# Nanobody substitutions against ribosome-binding factor A

The target is ribosome-binding factor A from an unclassified Helicobacter.

Target sequence: MQKNEIIKQKQEAFLQESLSLALASLSDIRINSLTITKVEVSRGKQDVKIYLDKLGIDNEREVLDALKRARNILKEYILNVTGWYAPPKLNFIIDDGLEAQNRLDEIFKQIHKDEKKD

Starting nanobody, numbered sequentially along the chain: QVQLQESGGGLVQAGGSLRVSCAASGRSIALLSVAWFRQAPGKEREFLAAMSIIGTTEYGDSVRGRFTISRDYAKNSVDLQLDGLRPEDTAVYYCAARTRPTTSTSPEAYDYWGQGTQVTVSS

Co-folded model of the target and the binder:
């Protein structure tokens, strides 16, 4: 793994933790218990993609609208904790089940391995 | 693992100002909820001000409008500006922190404490 990729991965992991705490500090109950599954930062730090676990989200539109209202406080928080020159654009992505699909695929592979051992 | 150290206390005349500072080590203040309390001899610990992870603030009734809490990410500190000081503000000022994202006015809600800094206001 290249040195630049290691630095990027450490920054993304830090933002996943810090943004999880920032969301939990908000008073809006529609968004203060969301689970962040992944954070991706663009090369120029212009965009931050925040992936949210679909489990626990009943009304996606309500959640996304509430996050839109909280966007500026979250941008300011990111700027303060990273020291970046400018606030990034925040993109909230509700995980469409890709993580659950990958988990199911891995479970099926494990079941097939166990069956052959019989 | 989190250590807090207060500084900036001292002797000041009534009506004067002081700035007390709470330096944190072992964890970024971006990941802490921080509060200030004070305690005068023979009195219970009194809530003064708190700041949540996201930066929302809360003030005790006796100090609202006179005290201002702020964060300094470069110094990893949470500061309390004390303006309009009165003799009854004389106390030991304590910094407290917890890793939960919200604040509390109750001292029992905080896991980490500094040793305090003395503020003395003469008439």
């Amino acid at each position: 793994m290249q040195k630049n990729e290691i630095i990027k991965q450490k920054q993304e992991a830090f933002l996943q933790e810090s943004l999880s705490l920032a969301l939990a500090s908000l008073s809006d109950i529609r968004i203060n218990s969301l689970t962040i599954t992944k954070v991706e930062v663009s090369r120029g730090k212009q965009d931050v993609k925040i992936y949210l676990d679909k489990l626990g989200i009943d009304n996606e539109r309500e959640v996304l609208d509430a996050l839109k209202r909280a966007r500026n406080i979250l941008k300011e928080y990111i700027l303060n904790v990273t020291g970046w020159y400018a606030p990034p654009k925040l993109n909230f992505i509700i995980d469409d089940g890709l993580e659950a699909q990958n988990r199911l695929d891995e479970i099926f592979k494990q079941i097939h391995k166990d069956e052959k051992k019989d | 693992q989190v250590q807090l150290q207060e500084s900036g206390g001292g002797l000041v005349q009534a009506g004067g100002s002081l700035r007390v500072s709470c330096a944190a080590s072992g964890r970024s203040i971006a990941l802490l909820s921080v509060a200030w309390f004070r305690q005068a001899p023979g009195k219970e610990r009194e809530f003064l001000a708190a700041m949540s992870i996201i930066g929302t603030t809360e003030y005790g009734d006796s100090v609202r409008g006179r005290f201002t809490i702020s964060r300094d990410y470069a110094k990893n500190s949470v500061d309390l500006q004390l303006d309009g000081l009165r003799p009854e503000d004389t106390a030991v000022y304590y910094c407290a922190a917890r890793t939960r994202p919200t604040t509390s006015t109750s001292p029992e809600a905080y896991d980490y404490w500094g040793q305090g800094t003395q503020v003395t206001v003469s008439s």

All structures and binding effects described here are computed, not measured.

## CDR1 and its neighbours along the target's helices

Step 1, L31H in the binder's CDR1, is predicted to be harmful. Leu31 lies against the target's Glu17, Ser18 and Leu21, whereas the histidine variant has no reliable binding position. A polar ring probably fits this spot less well than a branched hydrocarbon. The starting design remains the running best.

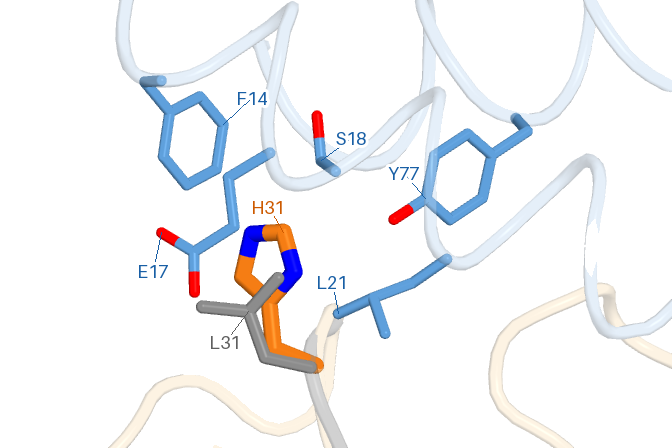
L31H overlaid on the earlier pose, with the old side chain gray, the new one orange, and target residues including Glu17, Ser18 and Leu21 blue. Here and below, any dashes link polar atoms that lie close in one sampled model; the discussion ignores those that don't recur across predictions.

Step 2 combines S28N, A30W and I53V and is predicted to be helpful. Asn28 grazes the target's Phe14, where serine made no lasting contact. Trp30 keeps the main-chain hydrogen bond to the target's Tyr77 and extends its contact from Val81 to Asn80. In CDR2, Val53 meets the target's Leu21 and Tyr77 as isoleucine did. No single substitution can take the credit, and all three enter the running best.

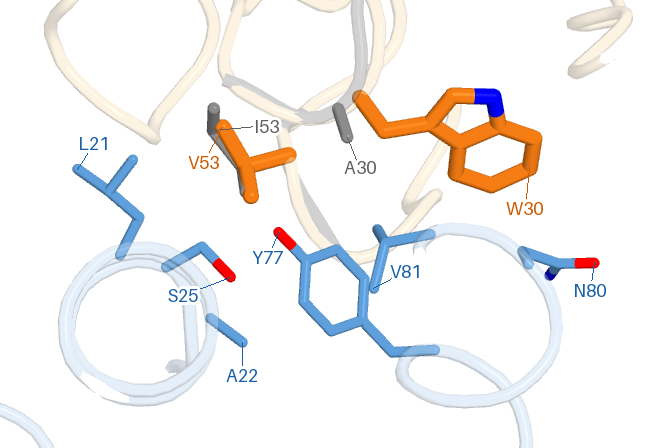
I53V and A30W near the target's Leu21, Tyr77, Asn80 and Val81.

In step 3, I54H, P101L and T102I are predicted to be very harmful. Ile54 in CDR2 had nestled among the target's Ala22, Ser25, Ile73 and Tyr77. In CDR3, Pro101 had covered the target's Leu21, Ala24 and Ser25, with Thr102 at the margin. The variant cannot be placed reliably, perhaps because two well-fitted nonpolar side chains change at once.

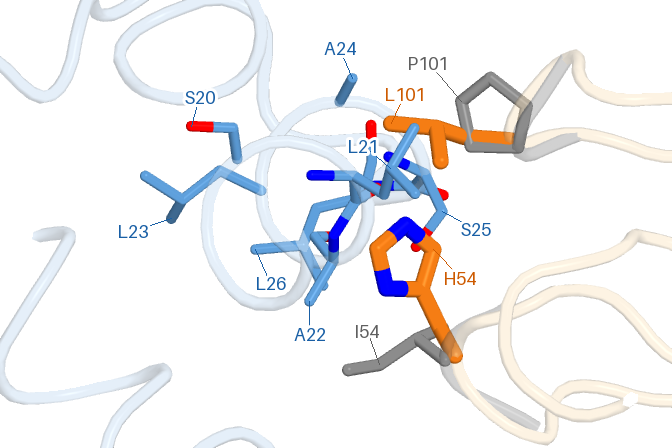
I54H and P101L overlaid on the earlier pose, near the target's Leu21, Ala22, Ala24 and Ser25.

Step 4 pairs L31N with I54S, which is also predicted to be very harmful. In the running best, Leu31 contacts the target's Phe14, Ser18 and Leu21, while Ile54 lies by its Ile73 and Tyr77. No dependable complex emerges, plausibly because small polar side chains cannot replace that hydrophobic contact.

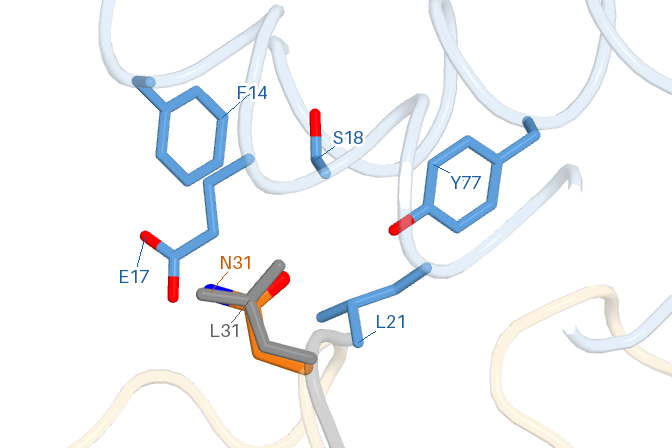
L31N overlaid on the earlier pose, near the target's Phe14, Ser18 and Leu21.

## Beside the contact surface

Step 5, S33A in CDR1, is predicted to be helpful and joins the running best. Neither serine nor alanine steadily touches the target, so contacts at this position do not explain the gain. Removing the hydroxyl may affect how the binder's loops sit.

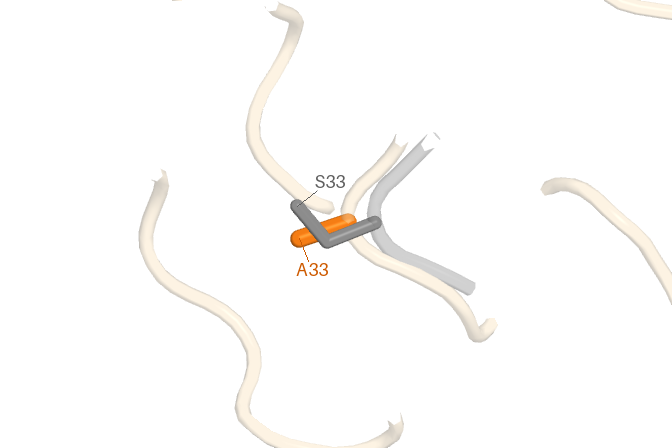
S33A, with no target residue close enough to draw.

## The loops around the target's Leu21 and Tyr77

For step 6, the combination of L31S, I54Y and T102K is predicted to be very harmful. In the running best, Ile54 now also reaches the target's Leu26 and forms a main-chain hydrogen bond to its Ser25. The variant has no trustworthy pose. Serine may be too small to replace Leu31 and tyrosine too bulky to replace Ile54, while the effect of a charge at the peripheral position 102 is unknown.

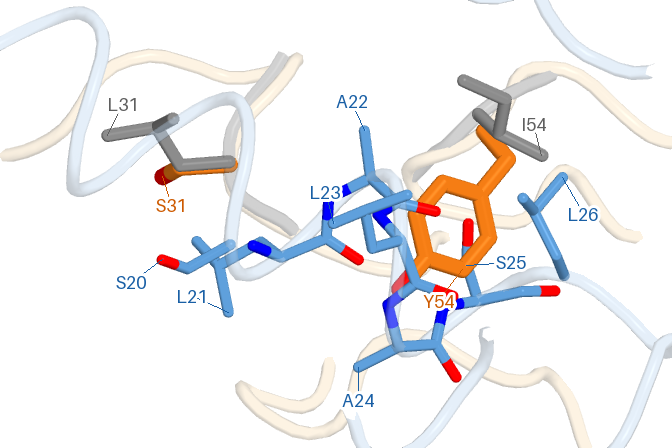
I54Y and L31S overlaid on the earlier pose, with the target's Ser20 through Leu26.

Step 7 tries W30A, S52N and T102S, a set predicted to be harmful. Ala30 keeps the bond to the target's Tyr77 but gives up Asn80. Asn52 in CDR2 only skims the target's Ser25, as serine did, and Ser102 loses threonine's faint contacts. Elsewhere, Ile54 loses its Ser25 bond and Tyr77 contact, and Pro101 leaves the target's Leu21. These indirect losses may explain the decline.

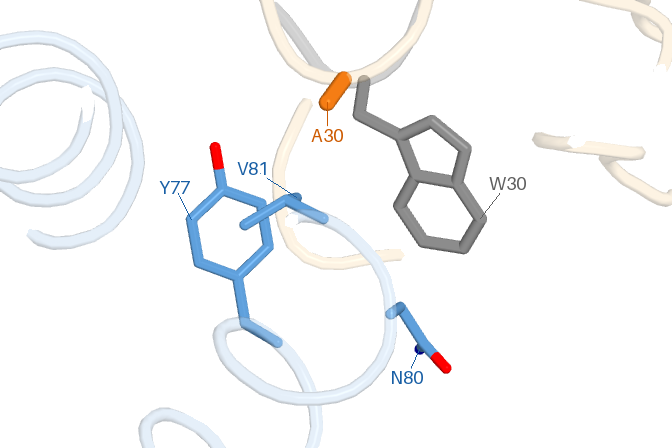
W30A beside the target's Tyr77, Asn80 and Val81.

L31H with E108S, in step 8, is predicted to be very harmful, and no reliable pose remains. Glu108 in CDR3 had no steady target contact, so suspicion falls on the loss of Leu31, as in step 1.

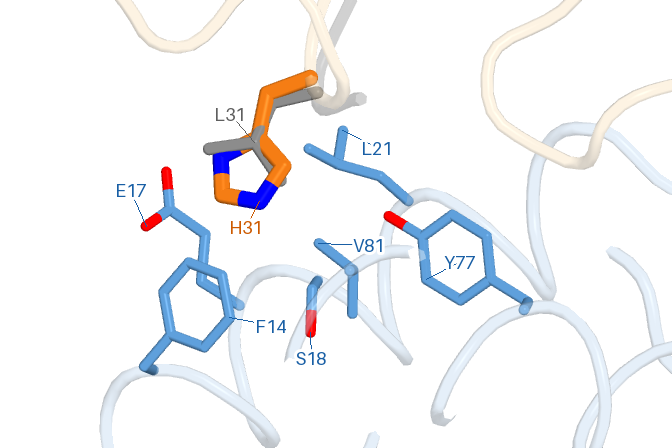
L31H overlaid on the earlier pose, near the target's Phe14, Ser18 and Leu21.

Step 9 joins W30G to L31H and is likewise predicted to be very harmful. It removes the side chain lying against the target's Asn80 and Val81 as well as the leucine beside its Leu21, leaving the binding position uncertain. Since His31 was already damaging alone, this says little about glycine.

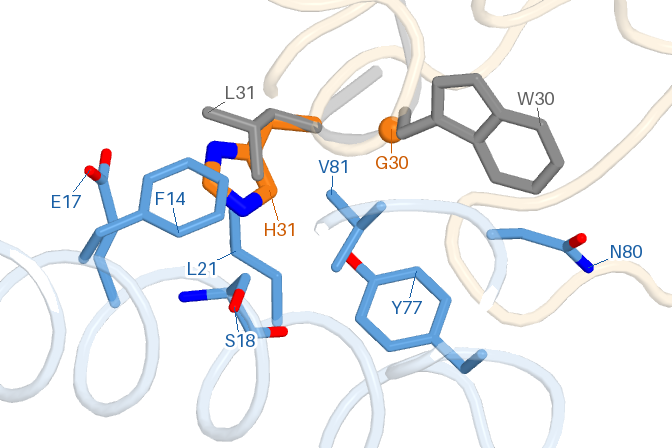
L31H and W30G overlaid on the earlier pose, near the target's Leu21, Tyr77, Asn80 and Val81.

In step 10, W30H, V53M and P101D are together predicted to be very harmful, with no credible docked arrangement. All three original residues touched the target. Methionine may crowd the space Val53 held by the target's Leu21 and Tyr77, and aspartate would bring a charge to the largely nonpolar patch under Pro101.

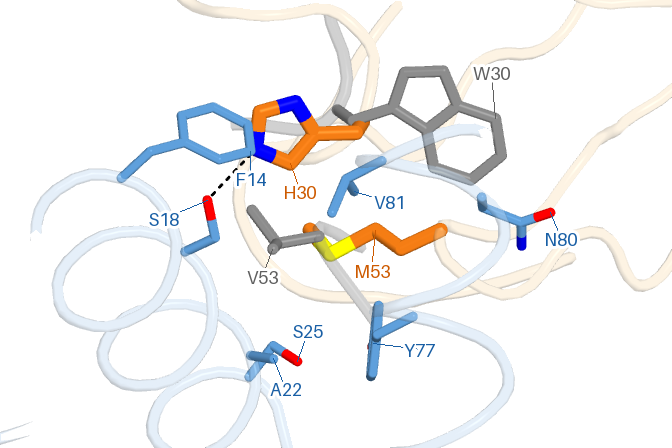
W30H and V53M near the target's Ala22, Tyr77, Asn80 and Val81.

## Between the target's Ser25 and Val81

Step 11, S52N with E108S, is predicted to be harmless but no improvement, so the running best stands. Where Ser52 only brushed the target's Ser25, the longer Asn52 hydrogen-bonds to its backbone. Position 108 stays clear of the target. A new hydrogen bond need not bring a net gain, since polar groups must shed water to form it.

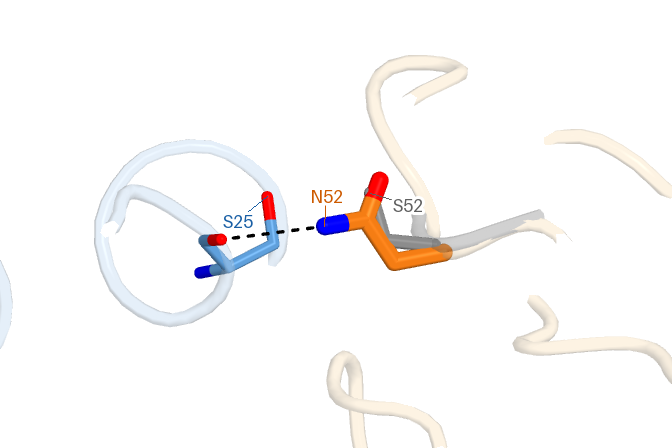
S52N beside the target's Ser25.

Step 12 makes N28S and V53L, which is predicted to be very harmful. Asn28 had lightly touched the target's Phe14 and Val81, and Val53 had sat against its Leu21 and Tyr77. The variant cannot be docked with certainty. Because the starting design accommodated Ser28, leucine's different branching is the likelier problem.

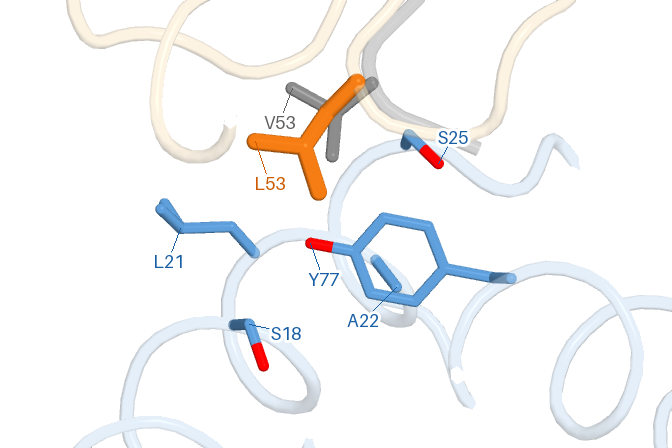
V53L near the target's Leu21, Ala22 and Tyr77.

In step 13, W30G with S52N is predicted to be very helpful and becomes the running best. Gly30 gives up tryptophan's contacts with the target's Asn80 and Val81 but keeps the Tyr77 bond, which needs no side chain. Asn52 both rests against the target's Ser25 and bonds to its backbone. In addition, Asn28 now bonds to the backbone of the target's Val81, and Leu31 regains contact with its Glu17. Glycine may let CDR1 settle more favorably, though neither substitution was tested alone.

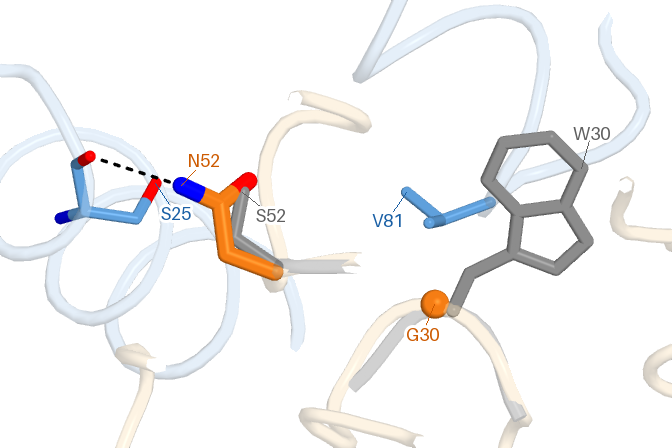
W30G and S52N near the target's Ser25 and Val81, with the old binder overlaid on the new pose.

## CDR2 and the flanking loops

Step 14, comprising N28S, V53I and R100T, is predicted to be harmful. The shorter Ser28 loses the bond to the target's Val81, and Leu31 slips away from its Glu17. Ile53 keeps valine's partners, and position 100 in CDR3 has no steady target contact either way. The weakened CDR1 contacts are a plausible cause.

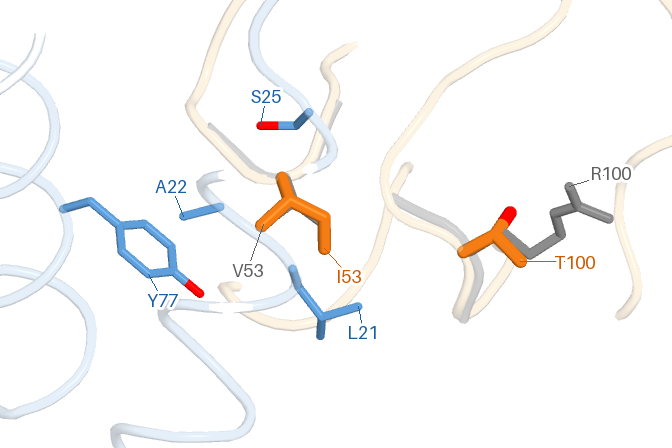
V53I and R100T, with the target's Leu21, Ala22, Ser25 and Tyr77.

V53I, P101M and Y112N make up step 15 and are predicted to be very harmful. Ile53 adds a contact with the target's Ala22, but Met101 retains only Ala24, losing Leu21 and Ser25. Position 112 in CDR3 remains out of contact. Leu31 also loses the target's Glu17, and Asn52 no longer rests against its Ser25. Proline's compact, rigid ring seems better suited here than a flexible chain.

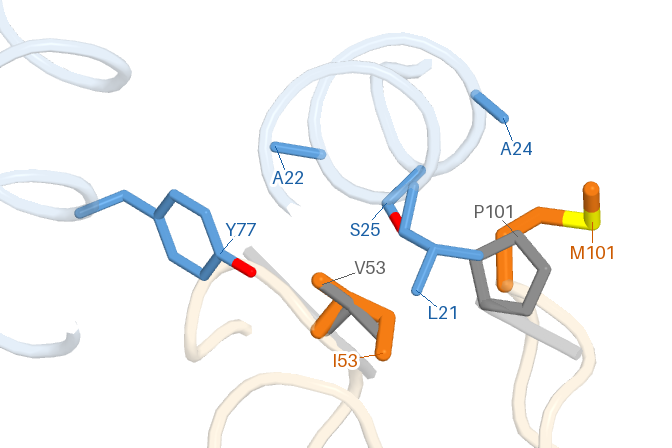
V53I and P101M near the target's Leu21, Ala22, Ala24 and Ser25.

For step 16, V53F with T102I is predicted to be very harmful. Phe53 keeps the target's Leu21 but loses Tyr77, while Ile102 just grazes its Ala24, as threonine did. Ile54 loses its Ser25 bond and Tyr77 contact, and Leu31 loses Glu17. The aromatic ring may be too large, displacing its neighbours.

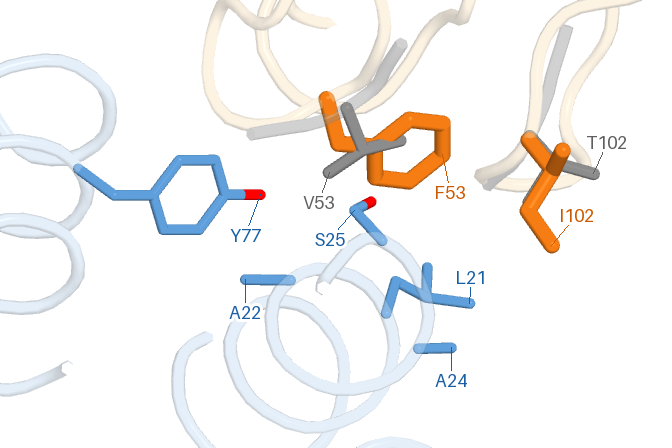
V53F and T102I near the target's Leu21, Ala24 and Tyr77.

Step 17 introduces N28Y and N52Y, a pair predicted to be very harmful. The asparagines had bonded to the target's backbone at Val81 and Ser25, but neither tyrosine makes a steady contact. The binder shifts, and Leu31 parts from the target's Glu17. Bulky rings apparently cannot stand in for these short amides.

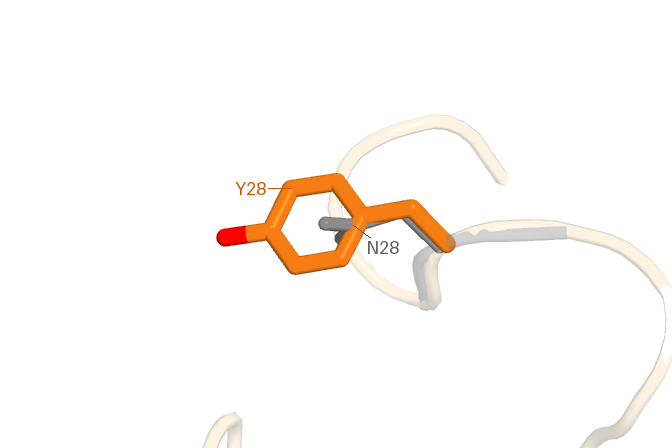
N28Y with the old binder overlaid on the new pose and no target residue close enough to draw.

## What the target asks of a binder

The best design overall comes from step 13. It carries S28N, A30G, S33A, S52N and I53V, has a confidently modelled interface, and is predicted to bind far better than the start.

Final sequence: QVQLQESGGGLVQAGGSLRVSCAASGRNIGLLAVAWFRQAPGKEREFLAAMNVIGTTEYGDSVRGRFTISRDYAKNSVDLQLDGLRPEDTAVYYCAARTRPTTSTSPEAYDYWGQGTQVTVSS

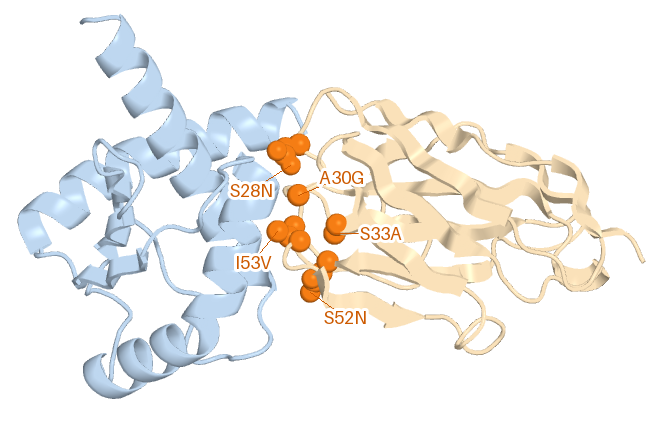
The final complex, with the target pale blue, the binder pale orange, and side chains that differ from the start as orange spheres.

The predictions favor compact nonpolar side chains against the target's helices: Leu31 by Phe14 and Leu21, Val53 by Leu21 and Tyr77, Ile54 among Ala22, Leu26, Ile73 and Tyr77, and Pro101 over Leu21 and Ala24.

Around that core, they favor asparagines at binder positions 28 and 52 to bond to the target's backbone, glycine at 30 in that company, and alanine at 33. The binder's Arg27, which forms a salt bridge with the target's Glu17, and its framework Tyr73, which lies against the target's Asn80 and Val81, also contribute contacts but were never varied.

The predictions disfavor polar replacements for Leu31 and, on evidence from combined substitutions only, changes to Ile54 or Pro101, side chains larger than valine at 53, and tyrosines at 28 and 52.